# Mutating an antibody Fv against a DUF2442 domain-containing protein

The target, a DUF2442 domain-containing protein from Gammaproteobacteria: MTSLNSTNFNMSIDVKFAQAFELEIWVKTNAGHRIIQLNSRDEHTAACTDDAPYIECGLDAALHDEEWHTLSGNLAAFVSAISGLTLQKVQSIIVRGNGRVDNITLSP

The starting Fv, with its heavy and light variable domains: VH: QVQLTESGPGLVAPSQSLSITCTVSGFSVTGYSTHWVRQPPGKGLEWLVVIRSRGRKNYNSALKSRLSISKDNSKSQVFLKMNSLQTDDTAMYYCARGFTLDYWGQGTTLTVSS VL: DIELTQSPATLSVTPGDSVSLSCRASQSVYYLFHWYQQKSHESPRLLIKYISELESGIPSRFSGSGSGTDFTLSINSVETEDFGMYFCQQGGEHTATFGGGTKLEIK

Predicted starting complex, target first:
């Protein structure tokens, strides 16, 4: 795990995977740590669940179609909408699976 | 008030299966994970399995082939099953709430003996 | 799998002493690391979560510290109610592992 300790909350990442993958974003909130887990398994789940320390969400399985895709969003808005919590820091980003990633950014 | 209570058979013969139930109150099994942890007499704690609020499951890798976990959200119950019991499965079995294990049941003793 | 090694296995002290209990991981562990107390004939009790966060209702004489592979539970001025077993736990890789425990006993 590489420590980012960023207060820039707009995330973007390019991914290319042939099989299911998981994006983990480790964060600090006003109610403690959370690990945001976005998973592209063939079981689609649009809704998210906050089960501390995990915020578990599904991604579209079409994202592991061996093409490049951009995943982006405001992490503070995401955390607030799901848990009612205030995001304080992005600590690390971890990608699990066998594939490629590029253009990982955290911006204001 | 958060409460977890384990119930099980007490005594089981070798090669049989264990089935134990964790009944919870004061919280929802759809909002918190539930974990099973065991403790052989005079020994330490061994984590067994979790069922997460959305149903995702993770297992102690050494025991995965013998374990299953399920839950009934409407009854506030979590079920542990362990197959092919041996005498070294004799232990206190606990259920516990959340990934911090912040609330524990009183435990239920399983003895595996002829 | 991550292994947790607690030392010492037994620690004999007099009430009023200050002590430190060690937990060493076989590989780096992040903040998913917790400490539990278990008194005789009782269920375990969460003491410290996320390395250093004191659980509600736990006396301030308990503290946790560490990073990477080395973690410490400290008890400042041990009280008679503190004797019992202490376990560390890590929650990496979506599972959990406990250390073997340290017995804190009266000298």
């Amino acid at each position: 795990m590489t420590s980012l300790n960023s207060t820039n909350f707009n995330m973007s990442i390019d991914v290319k995977f042939a099989q299911a993958f998981e994006l983990e974003i480790w964060v600090k909130t006003n109610a403690g740590h959370r690990i945001i887990q976005l998973n592209s398994r063939d079981e689609h789940t649009a809704a998210c669940t906050d089960d501390a320390p995990y915020i578990e969400c599904g991604l579209d399985a079409a994202l592991h179609d061996e093409e490049w895709h951009t995943l982006s969003g405001n992490l503070a808005a995401f955390v607030s909408a799901i848990s009612g919590l205030t995001l304080q820091k992005v600590q690390s980003i971890i990608v699990r699976g066998n594939g490629r990633v590029d253009n990982i950014t955290l911006s204001p | 008030q958060v409460q977890l209570t384990e119930s099980g058979p007490g005594l089981v013969a070798p090669s049989q299966s264990l089935s134990i139930t964790c009944t919870v109150s004061g919280f929802s099994v759809t909002g918190y994970s539930t974990h099973w942890v065991r403790q052989p007499p005079g020994k330490g704690l061994e984590w067994l399995v979790v069922i997460r609020s959305r149903g995702r499951k993770n297992y102690n890798s050494a025991l995965k082939s013998r374990l299953s976990i399920s839950k009934d959200n409407s009854k506030s119950q979590v079920f542990l099953k362990m197959n092919s019991l041996q005498t070294d499965d004799t232990a206190m079995y606990y259920c516990a709430r959340g990934f911090t294990l912040d609330y524990w049941g009183q435990g239920t003793t399983l003895t595996v003996s002829s | 799998d991550i292994e947790l090694t607690q030392s010492p296995a037994t620690l004999s002290v007099t009430p009023g002493d200050s002590v430190s209990l060690s937990c060493r991981a076989s590989q780096s562990v992040y903040y998913l690391f917790h400490w539990y107390q278990q008194k005789s004939h009782e269920s375990p009790r969460l003491l410290i979560k996320y390395i250093s966060e004191l659980e509600s209702g736990i006396p301030s004489r308990f503290s946790g510290s560490g990073s990477g592979t080395d973690f410490t539970l400290s008890i400042n001025s041990v009280e008679t109610e503190d004797f019992g077993m202490y376990f560390c736990q890590q929650g990496g890789e979506h599972t959990a592992t406990f250390g073997g425990g340290t017995k804190l006993e009266i000298k």

Every structure and binding outcome described here came from computation, and none from measurement. Numbering is sequential along each chain. Binder residues are marked heavy or light, and all others belong to the target.

## The site

The site spanned several strands and their neighbouring loops. Trp26, His33, Ile35, Pro53 and Tyr54 offered rings and nonpolar surface, while Glu22, Glu24, Asp51 and Glu56 supplied negative charge.

The heavy chain initially faced much of the acidic part. The backbone of heavy Ser33 hydrogen-bonded to Asp51, as did heavy Ser53. In CDR-H2, heavy Arg52 paired with Glu56, heavy Arg56 paired with Glu22, and heavy Arg54 lay along Thr49. Heavy Phe99 rested on Pro53 and Tyr54. Light Tyr30, light Tyr31 and light Leu32 covered the patch around Trp26 and Ile35, and light His94 reached Glu24 and Gln37.

## Trial 1: light Y31A

Predicted binding deteriorated after light Y31A, and the starting design was kept. This CDR-L1 tyrosine had lain against Trp26 and His33, whereas alanine reached only His33. Losing the contact with Trp26, with nothing to replace it, was the likely cost.

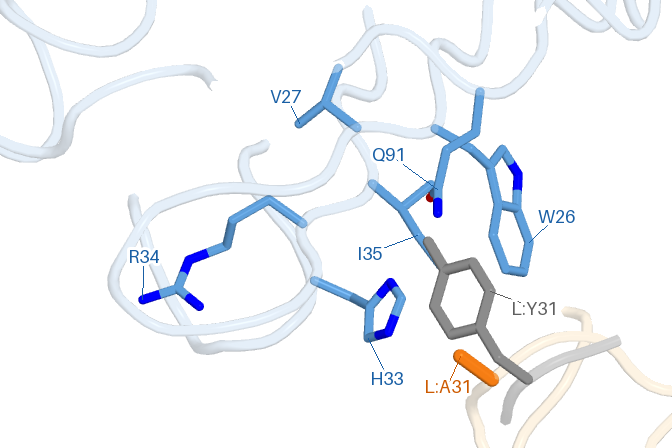
Light Y31A is shown with the old side chain in gray, the new one in orange, and target residues including Trp26, His33 and Ile35 in blue. Only one of the repeated predictions is pictured each time, with dashes for its possible hydrogen bonds; some don't hold up in repeat predictions, and the text doesn't count them.

## Trial 2: heavy S33H

The heavy S33H variant was compared with the starting design, and its modelled binding was judged far worse. The CDR-H1 serine had bonded to Asp51 through its backbone, but the variant could not be placed reliably and was dropped. So close an approach by the main chain may leave little room for an imidazole ring.

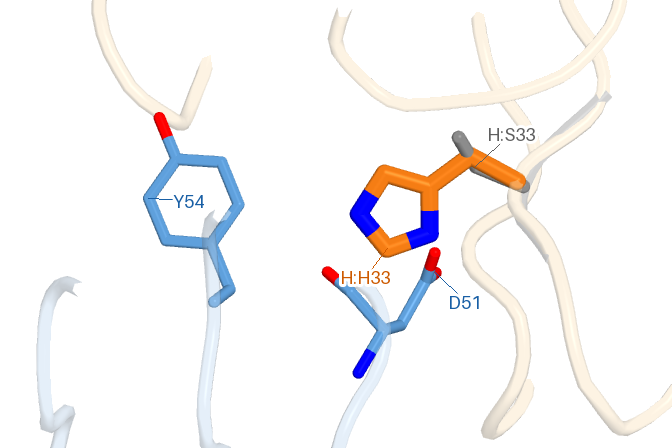
Heavy S33H is laid onto the earlier design's pose, beside target Asp51 and Tyr54.

## Trial 3: heavy G31W + light Y31D

Heavy G31W + light Y31D was flagged as possibly neutral for predicted affinity and was not adopted. In CDR-H1, tryptophan only grazed Asp50 and Asp51, as glycine had. Light Asp31 gave up Trp26 but hydrogen-bonded to the side chain and backbone of His33, and heavy Arg54 gained a bond to the Glu56 backbone. These polar contacts may have offset the missing ring.

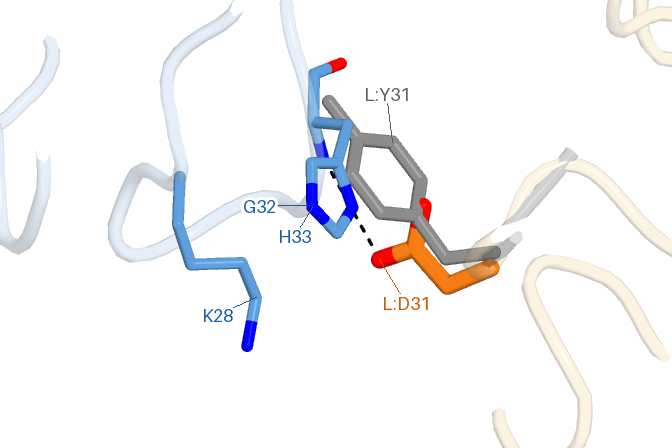
Light Y31D is shown near target Lys28, Gly32 and His33, with the old binder laid onto the new pose.

## Trial 4: heavy R52L + heavy R54Y

Heavy R52L + heavy R54Y was predicted to leave the binder about equally potent, so the starting design stood. Leucine lost the salt bridge to Glu56, the hydrogen bond to Gln37 and the contact with Tyr54. The links from heavy Arg56 to Glu22 and from light His94 to Glu24 also went.

The new tyrosine still lay against Thr49, though without arginine's bonds to it and Ala47. Both it and light His94 now hydrogen-bonded to Glu56, suggesting that neutral donors could compensate for an ion pair there.

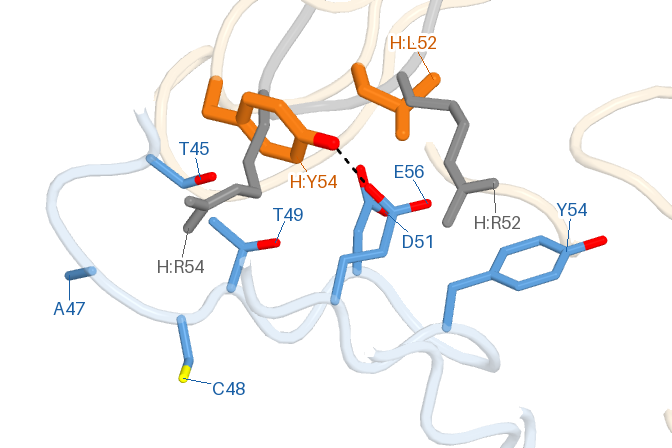
Heavy R52L + heavy R54Y is shown with target residues including Thr49, Asp51, Tyr54 and Glu56.

## Trial 5: heavy Y32R

Computed binding improved after heavy Y32R, and the variant became the best design so far. Old and new CDR-H1 side chains alike only brushed Asp51, and heavy Ser53 lost its packing against that residue, so the contacts did not explain the gain. A positive charge near an acidic surface may have helped at a distance.

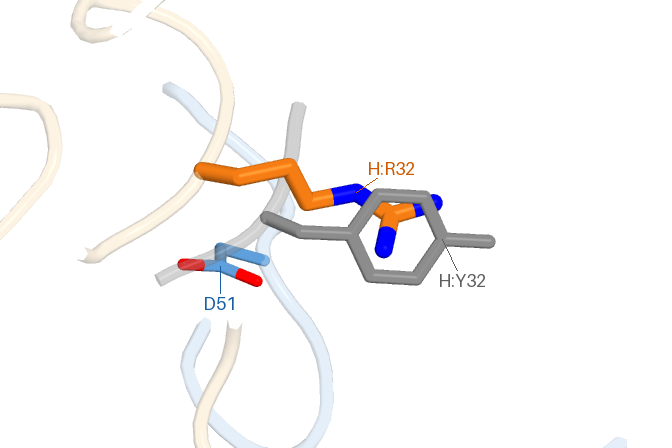
Heavy Y32R is shown beside target Asp51.

## Trial 6: light Y50H

Set against the best design so far, light Y50H was judged worse in predicted binding and was discarded. This CDR-L2 tyrosine had by now only a glancing contact with Ala52 and Pro53, and histidine skimmed Pro53 alone. The cost may have been indirect, since heavy Arg52 came away from Tyr54 and light His94 lost its bond to Glu24.

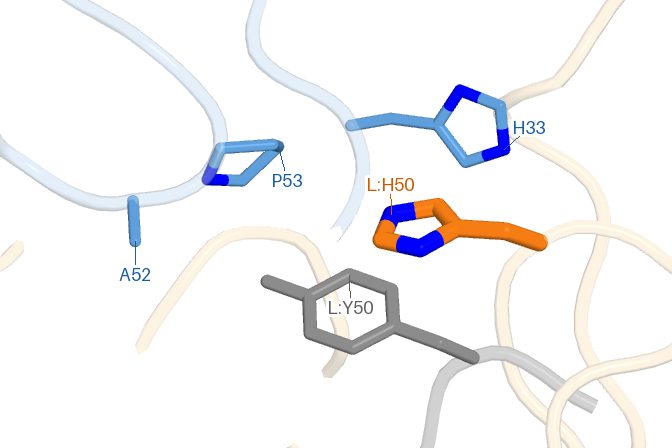
Light Y50H is shown with target His33, Ala52 and Pro53.

## Trial 7: heavy G98Y + heavy F99L

Heavy G98Y + heavy F99L was flagged for a large predicted loss of affinity and was rejected. In CDR-H3, the glycine had made no lasting target contact, while the phenylalanine had covered Pro53 and Tyr54. No dependable pose emerged for the variant. Added bulk at the first position, loss of the ring at the second, or both could have been responsible.

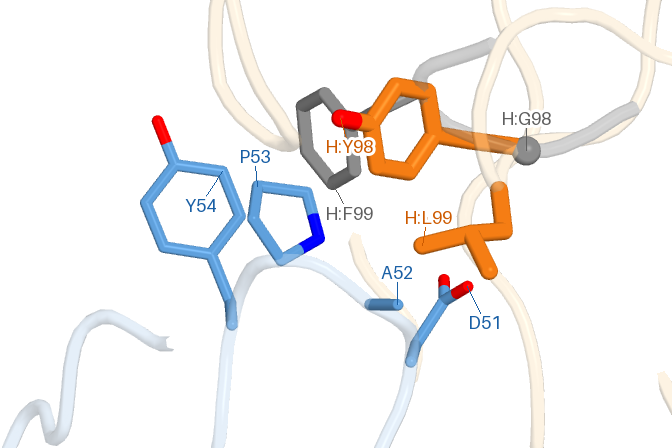
Heavy G98Y + heavy F99L is laid onto the earlier design's pose, near target Asp51, Ala52, Pro53 and Tyr54.

## Trial 8: heavy R52K + heavy F99V

Heavy R52K + heavy F99V was expected to render the binder far less potent and was not kept. The arginine had engaged Gln37, Tyr54 and Glu56, and the phenylalanine Pro53 and Tyr54, but the variant's position was too uncertain to assign new contacts. Lysine preserves charge without arginine's flat, multiply bonding head, and valine has much less reach than phenylalanine. Either difference might have mattered.

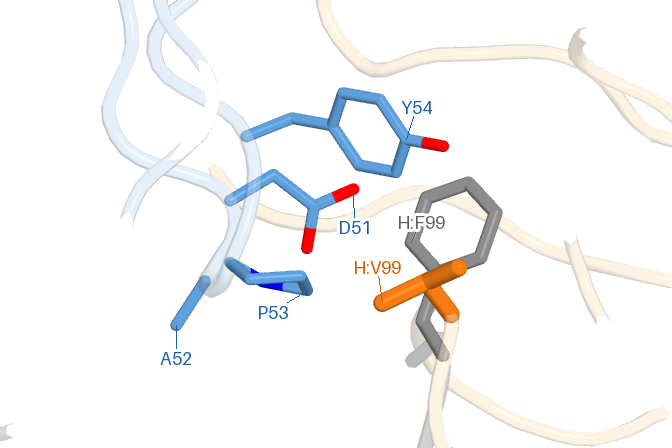
Heavy F99V is shown with target Asp51, Ala52, Pro53 and Tyr54.

## Trial 9: heavy R52M + heavy R56G

Predicted binding deteriorated sharply after heavy R52M + heavy R56G, and both arginines were retained. Neither replacement held a stable contact with the target, so the salt bridges to Glu56 and Glu22 vanished. Light His94 also exchanged its bond to Glu24 for a backbone bond to Tyr54.

Trial 4 had lost the same bridges without penalty, but there Glu56 had acquired new donors. Their absence here may account for the difference, as may a loop loosened by glycine.

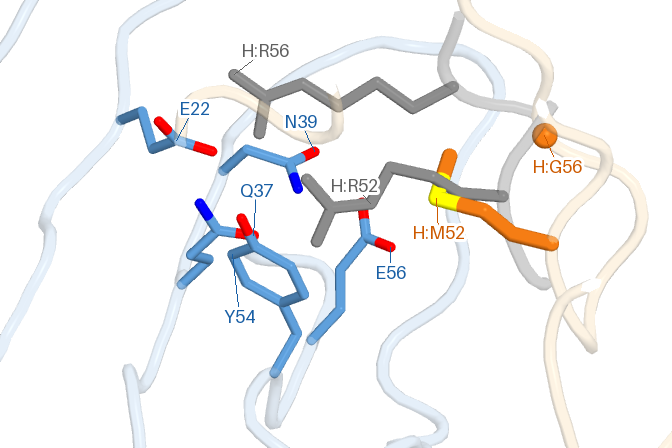
Heavy R52M + heavy R56G is shown with target residues including Glu22, Gln37, Tyr54 and Glu56.

## Trial 10: heavy G98H + light Y31L

The heavy G98H + light Y31L variant was judged far worse in modelled binding and was set aside. Leucine kept the tyrosine's contacts with Trp26 and His33. Histidine, unlike glycine, pressed against Asp51 and Ala52 and bonded to the Ala52 backbone. These contacts did not explain the loss, although the parallel with trial 7 suggested that CDR-H3 might depend on glycine's small size or backbone freedom.

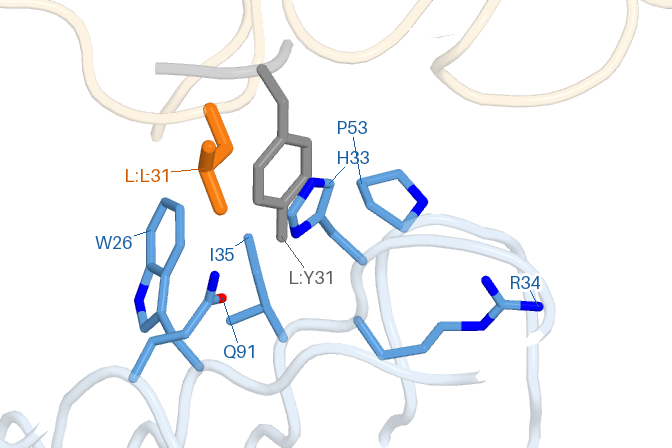
Light Y31L is shown with target residues including Trp26, His33, Ile35 and Pro53.

## Trial 11: light G92F + light H94Y

The prediction flagged light G92F + light H94Y as a possible affinity gain, and both CDR-L3 mutations were carried forward alongside heavy Y32R. Phenylalanine reached Trp26 from a position that had lacked a steady partner. Tyrosine gave up histidine's bond to Glu24 but kept the one to Gln37, lay against Gln37 and Tyr54, and added a backbone bond to Tyr54.

Heavy Phe99 also gained contact with Asp51, while heavy Arg52 released Gln37 and Tyr54. Broader aromatic packing plausibly drove the gain, but neither mutation could be credited alone.

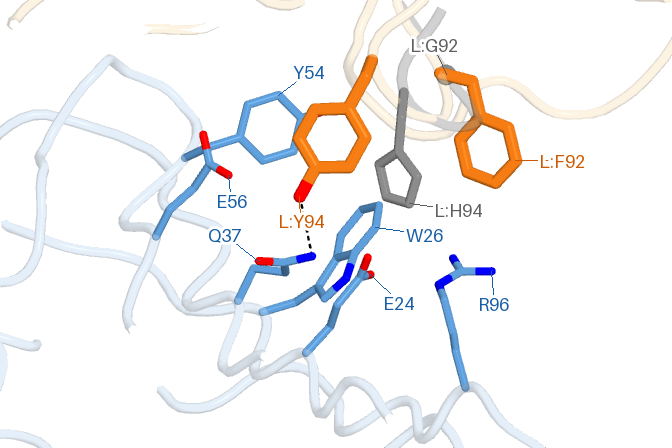
Light G92F + light H94Y is shown with target residues including Glu24, Trp26, Gln37 and Tyr54.

## Trial 12: light Y31D + light Y94Q

Light Y31D + light Y94Q was predicted to make the binder less potent than the best design so far and was dropped. Aspartate again traded Trp26 for a hydrogen bond to His33. Glutamine bonded to Glu24 and Gln37 but lost the packing against Gln37 and the backbone bond to Tyr54.

Heavy Arg52 recovered its earlier contacts, while packing around Asp51 and Pro53 thinned. The new hydrogen bonds apparently did not repay the lost surface, perhaps because polar groups must shed water to form them.

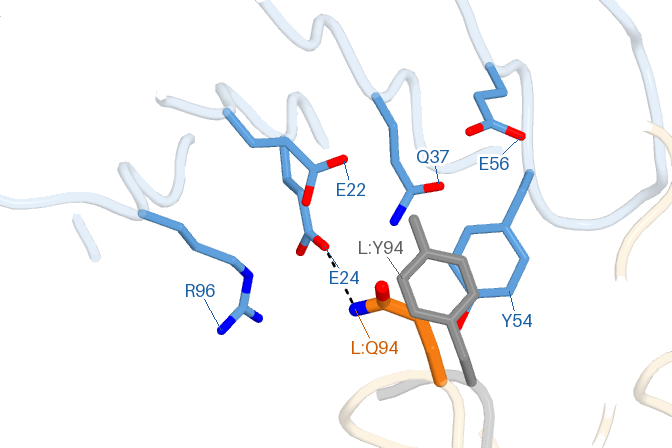
Light Y94Q is shown with target residues including Glu24, Gln37 and Tyr54.

## Trial 13: light G91A

Computed binding remained comparable after light G91A, which was not adopted. Both residues at this CDR-L3 position made only marginal contact with Tyr54. The extra methyl group seemed to fit without finding anything useful to bury.

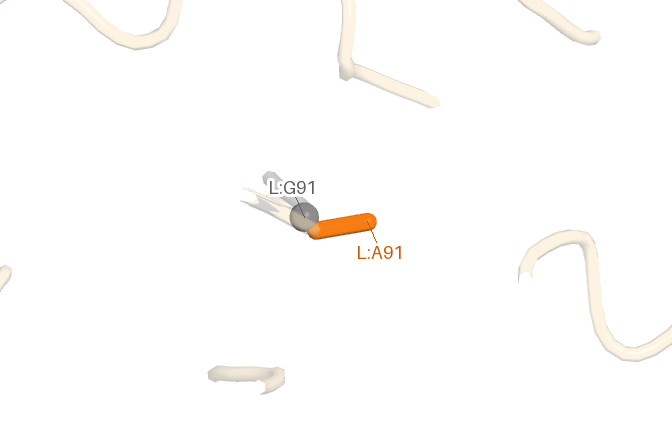
Light G91A is shown with no target residue near enough to be drawn.

## Trial 14: heavy R54G

The heavy R54G variant was judged about equivalent in predicted binding, and the arginine stayed. It had bonded to the backbones of Ala47 and Glu56 and lain across Thr49 and Glu56, whereas glycine scarcely reached Thr49. Those contacts apparently brought little net benefit, possibly because ordering a long, flexible side chain has its own cost.

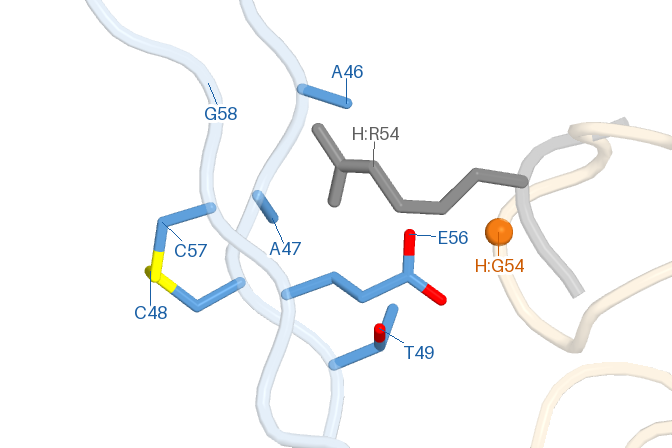
Heavy R54G is shown with target residues including Ala47, Thr49 and Glu56.

## Trial 15: heavy R32S + heavy G98L

Heavy R32S + heavy G98L was flagged for a large loss of computed affinity and was rejected. The arginine had by now settled against Asp51, which serine hardly reached. Leucine lay against Asp51 where glycine had only brushed it, and neighbouring heavy Phe99 lost Pro53. Bulk may again have disturbed CDR-H3, though removal of the positive charge could also have contributed.

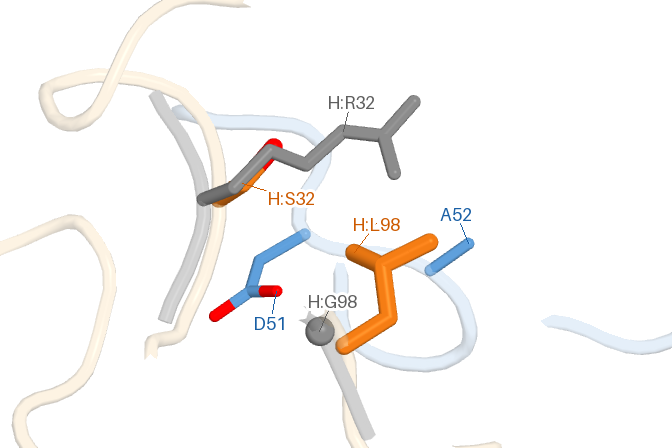
Heavy R32S + heavy G98L is shown beside target Asp51 and Ala52.

## Trial 16: heavy R56K + light Y30Q

Heavy R56K + light Y30Q was expected to leave the binder less potent, and neither mutation was kept. Lysine formed its salt bridge with Asp42 instead of Glu22, so conserving the charge did not conserve the partner. In CDR-L1, glutamine still met Trp26 and also touched Met1. The redirected bridge or the missing aromatic ring could explain the decline.

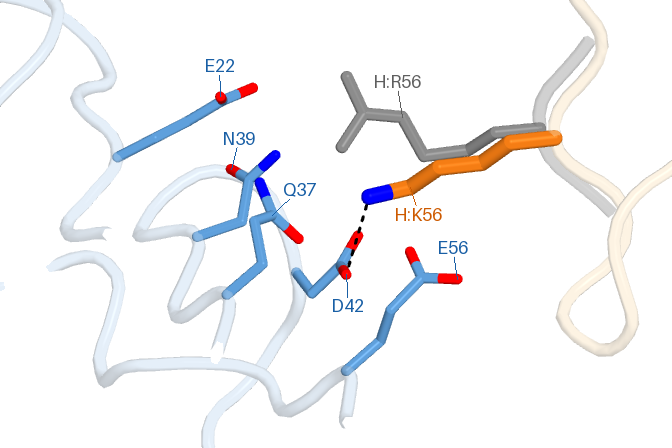
Heavy R56K is shown with target residues including Glu22, Asp42 and Glu56.

## Trial 17: heavy F99W + light Y31W

Predicted binding improved after heavy F99W + light Y31W, and both mutations joined the best design so far. Heavy Trp99 held Pro53 and Tyr54 but let go of Asp51. Light Trp31 kept Trp26 and His33 and extended onto Ile35 and Pro53, as light Leu32 withdrew from Pro53. Light Tyr94 gained packing against Glu24 and lost its backbone bond to Tyr54.

The broad indole face probably suited the patch around Trp26, although the two tryptophans were not tested separately.

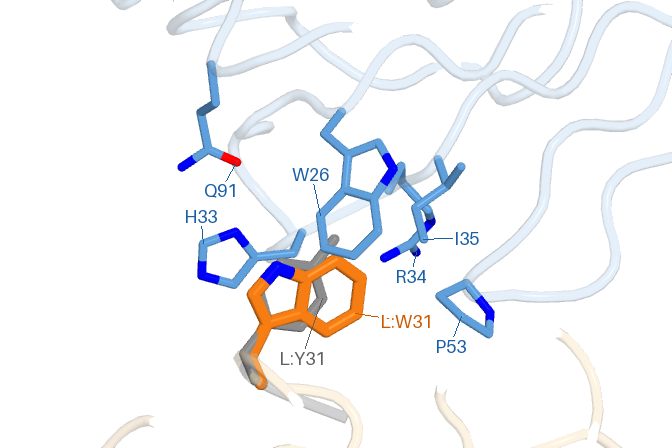
Light Y31W is shown with target residues including Trp26, His33, Ile35 and Pro53.

## Trial 18: light W31Q + light Y94F

Compared with the best design so far, light W31Q + light Y94F was judged worse in modelled binding and was discarded. Glutamine retained only His33 from the tryptophan's footprint. Phenylalanine still lay against Gln37 and Tyr54 but, lacking a hydroxyl, no longer bonded to or rested against Glu24. Either loss may have contributed.

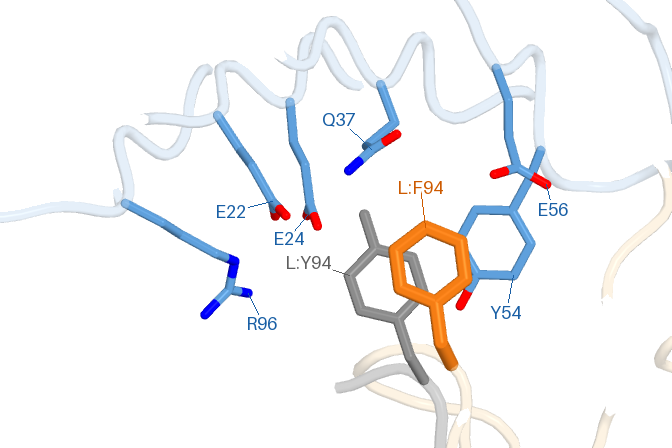
Light Y94F is shown with target residues including Glu24, Gln37 and Tyr54.

## The resulting design

The best design overall came from trial 17. It carried heavy Y32R + heavy F99W + light Y31W + light G92F + light H94Y and was predicted to bind far better than the start, with a confidently modelled interface.

Its sequence: VH: QVQLTESGPGLVAPSQSLSITCTVSGFSVTGRSTHWVRQPPGKGLEWLVVIRSRGRKNYNSALKSRLSISKDNSKSQVFLKMNSLQTDDTAMYYCARGWTLDYWGQGTTLTVSS VL: DIELTQSPATLSVTPGDSVSLSCRASQSVYWLFHWYQQKSHESPRLLIKYISELESGIPSRFSGSGSGTDFTLSINSVETEDFGMYFCQQGFEYTATFGGGTKLEIK

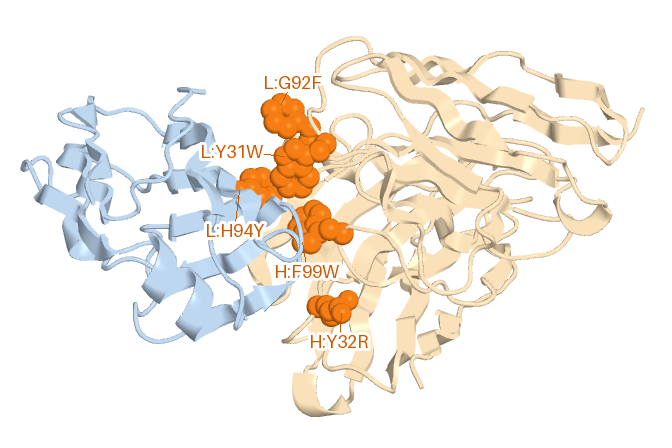
The whole final complex is shown with the target in pale blue, the binder in pale orange, and side chains that differ from the start as orange spheres.

## What this target wants from a binder

The predictions favored broad aromatic cover over Trp26, His33, Ile35, Pro53 and Tyr54. Light Tyr30, light Trp31 and light Phe92 gathered around Trp26, while heavy Trp99 covered Pro53 and Tyr54. Light Tyr94 combined a ring against Gln37 and Tyr54 with a hydroxyl for Glu24. The aromatic gains came in pairs, leaving individual contributions uncertain.

On the acidic side, they favored heavy Arg32 and a small heavy Ser33 near Asp51, with heavy Arg52 facing Glu56 and heavy Arg56 facing Glu22. Heavy Arg54 appeared dispensable, and light position 91 accepted alanine.

The predictions argued against histidine at heavy position 33 or light position 50, and against removing rings or salt bridges without compensating contacts. Every variant that enlarged heavy Gly98 or made heavy position 99 aliphatic fared far worse. Although each carried a second mutation, glycine followed by a large aromatic residue remained the best-supported choice for CDR-H3.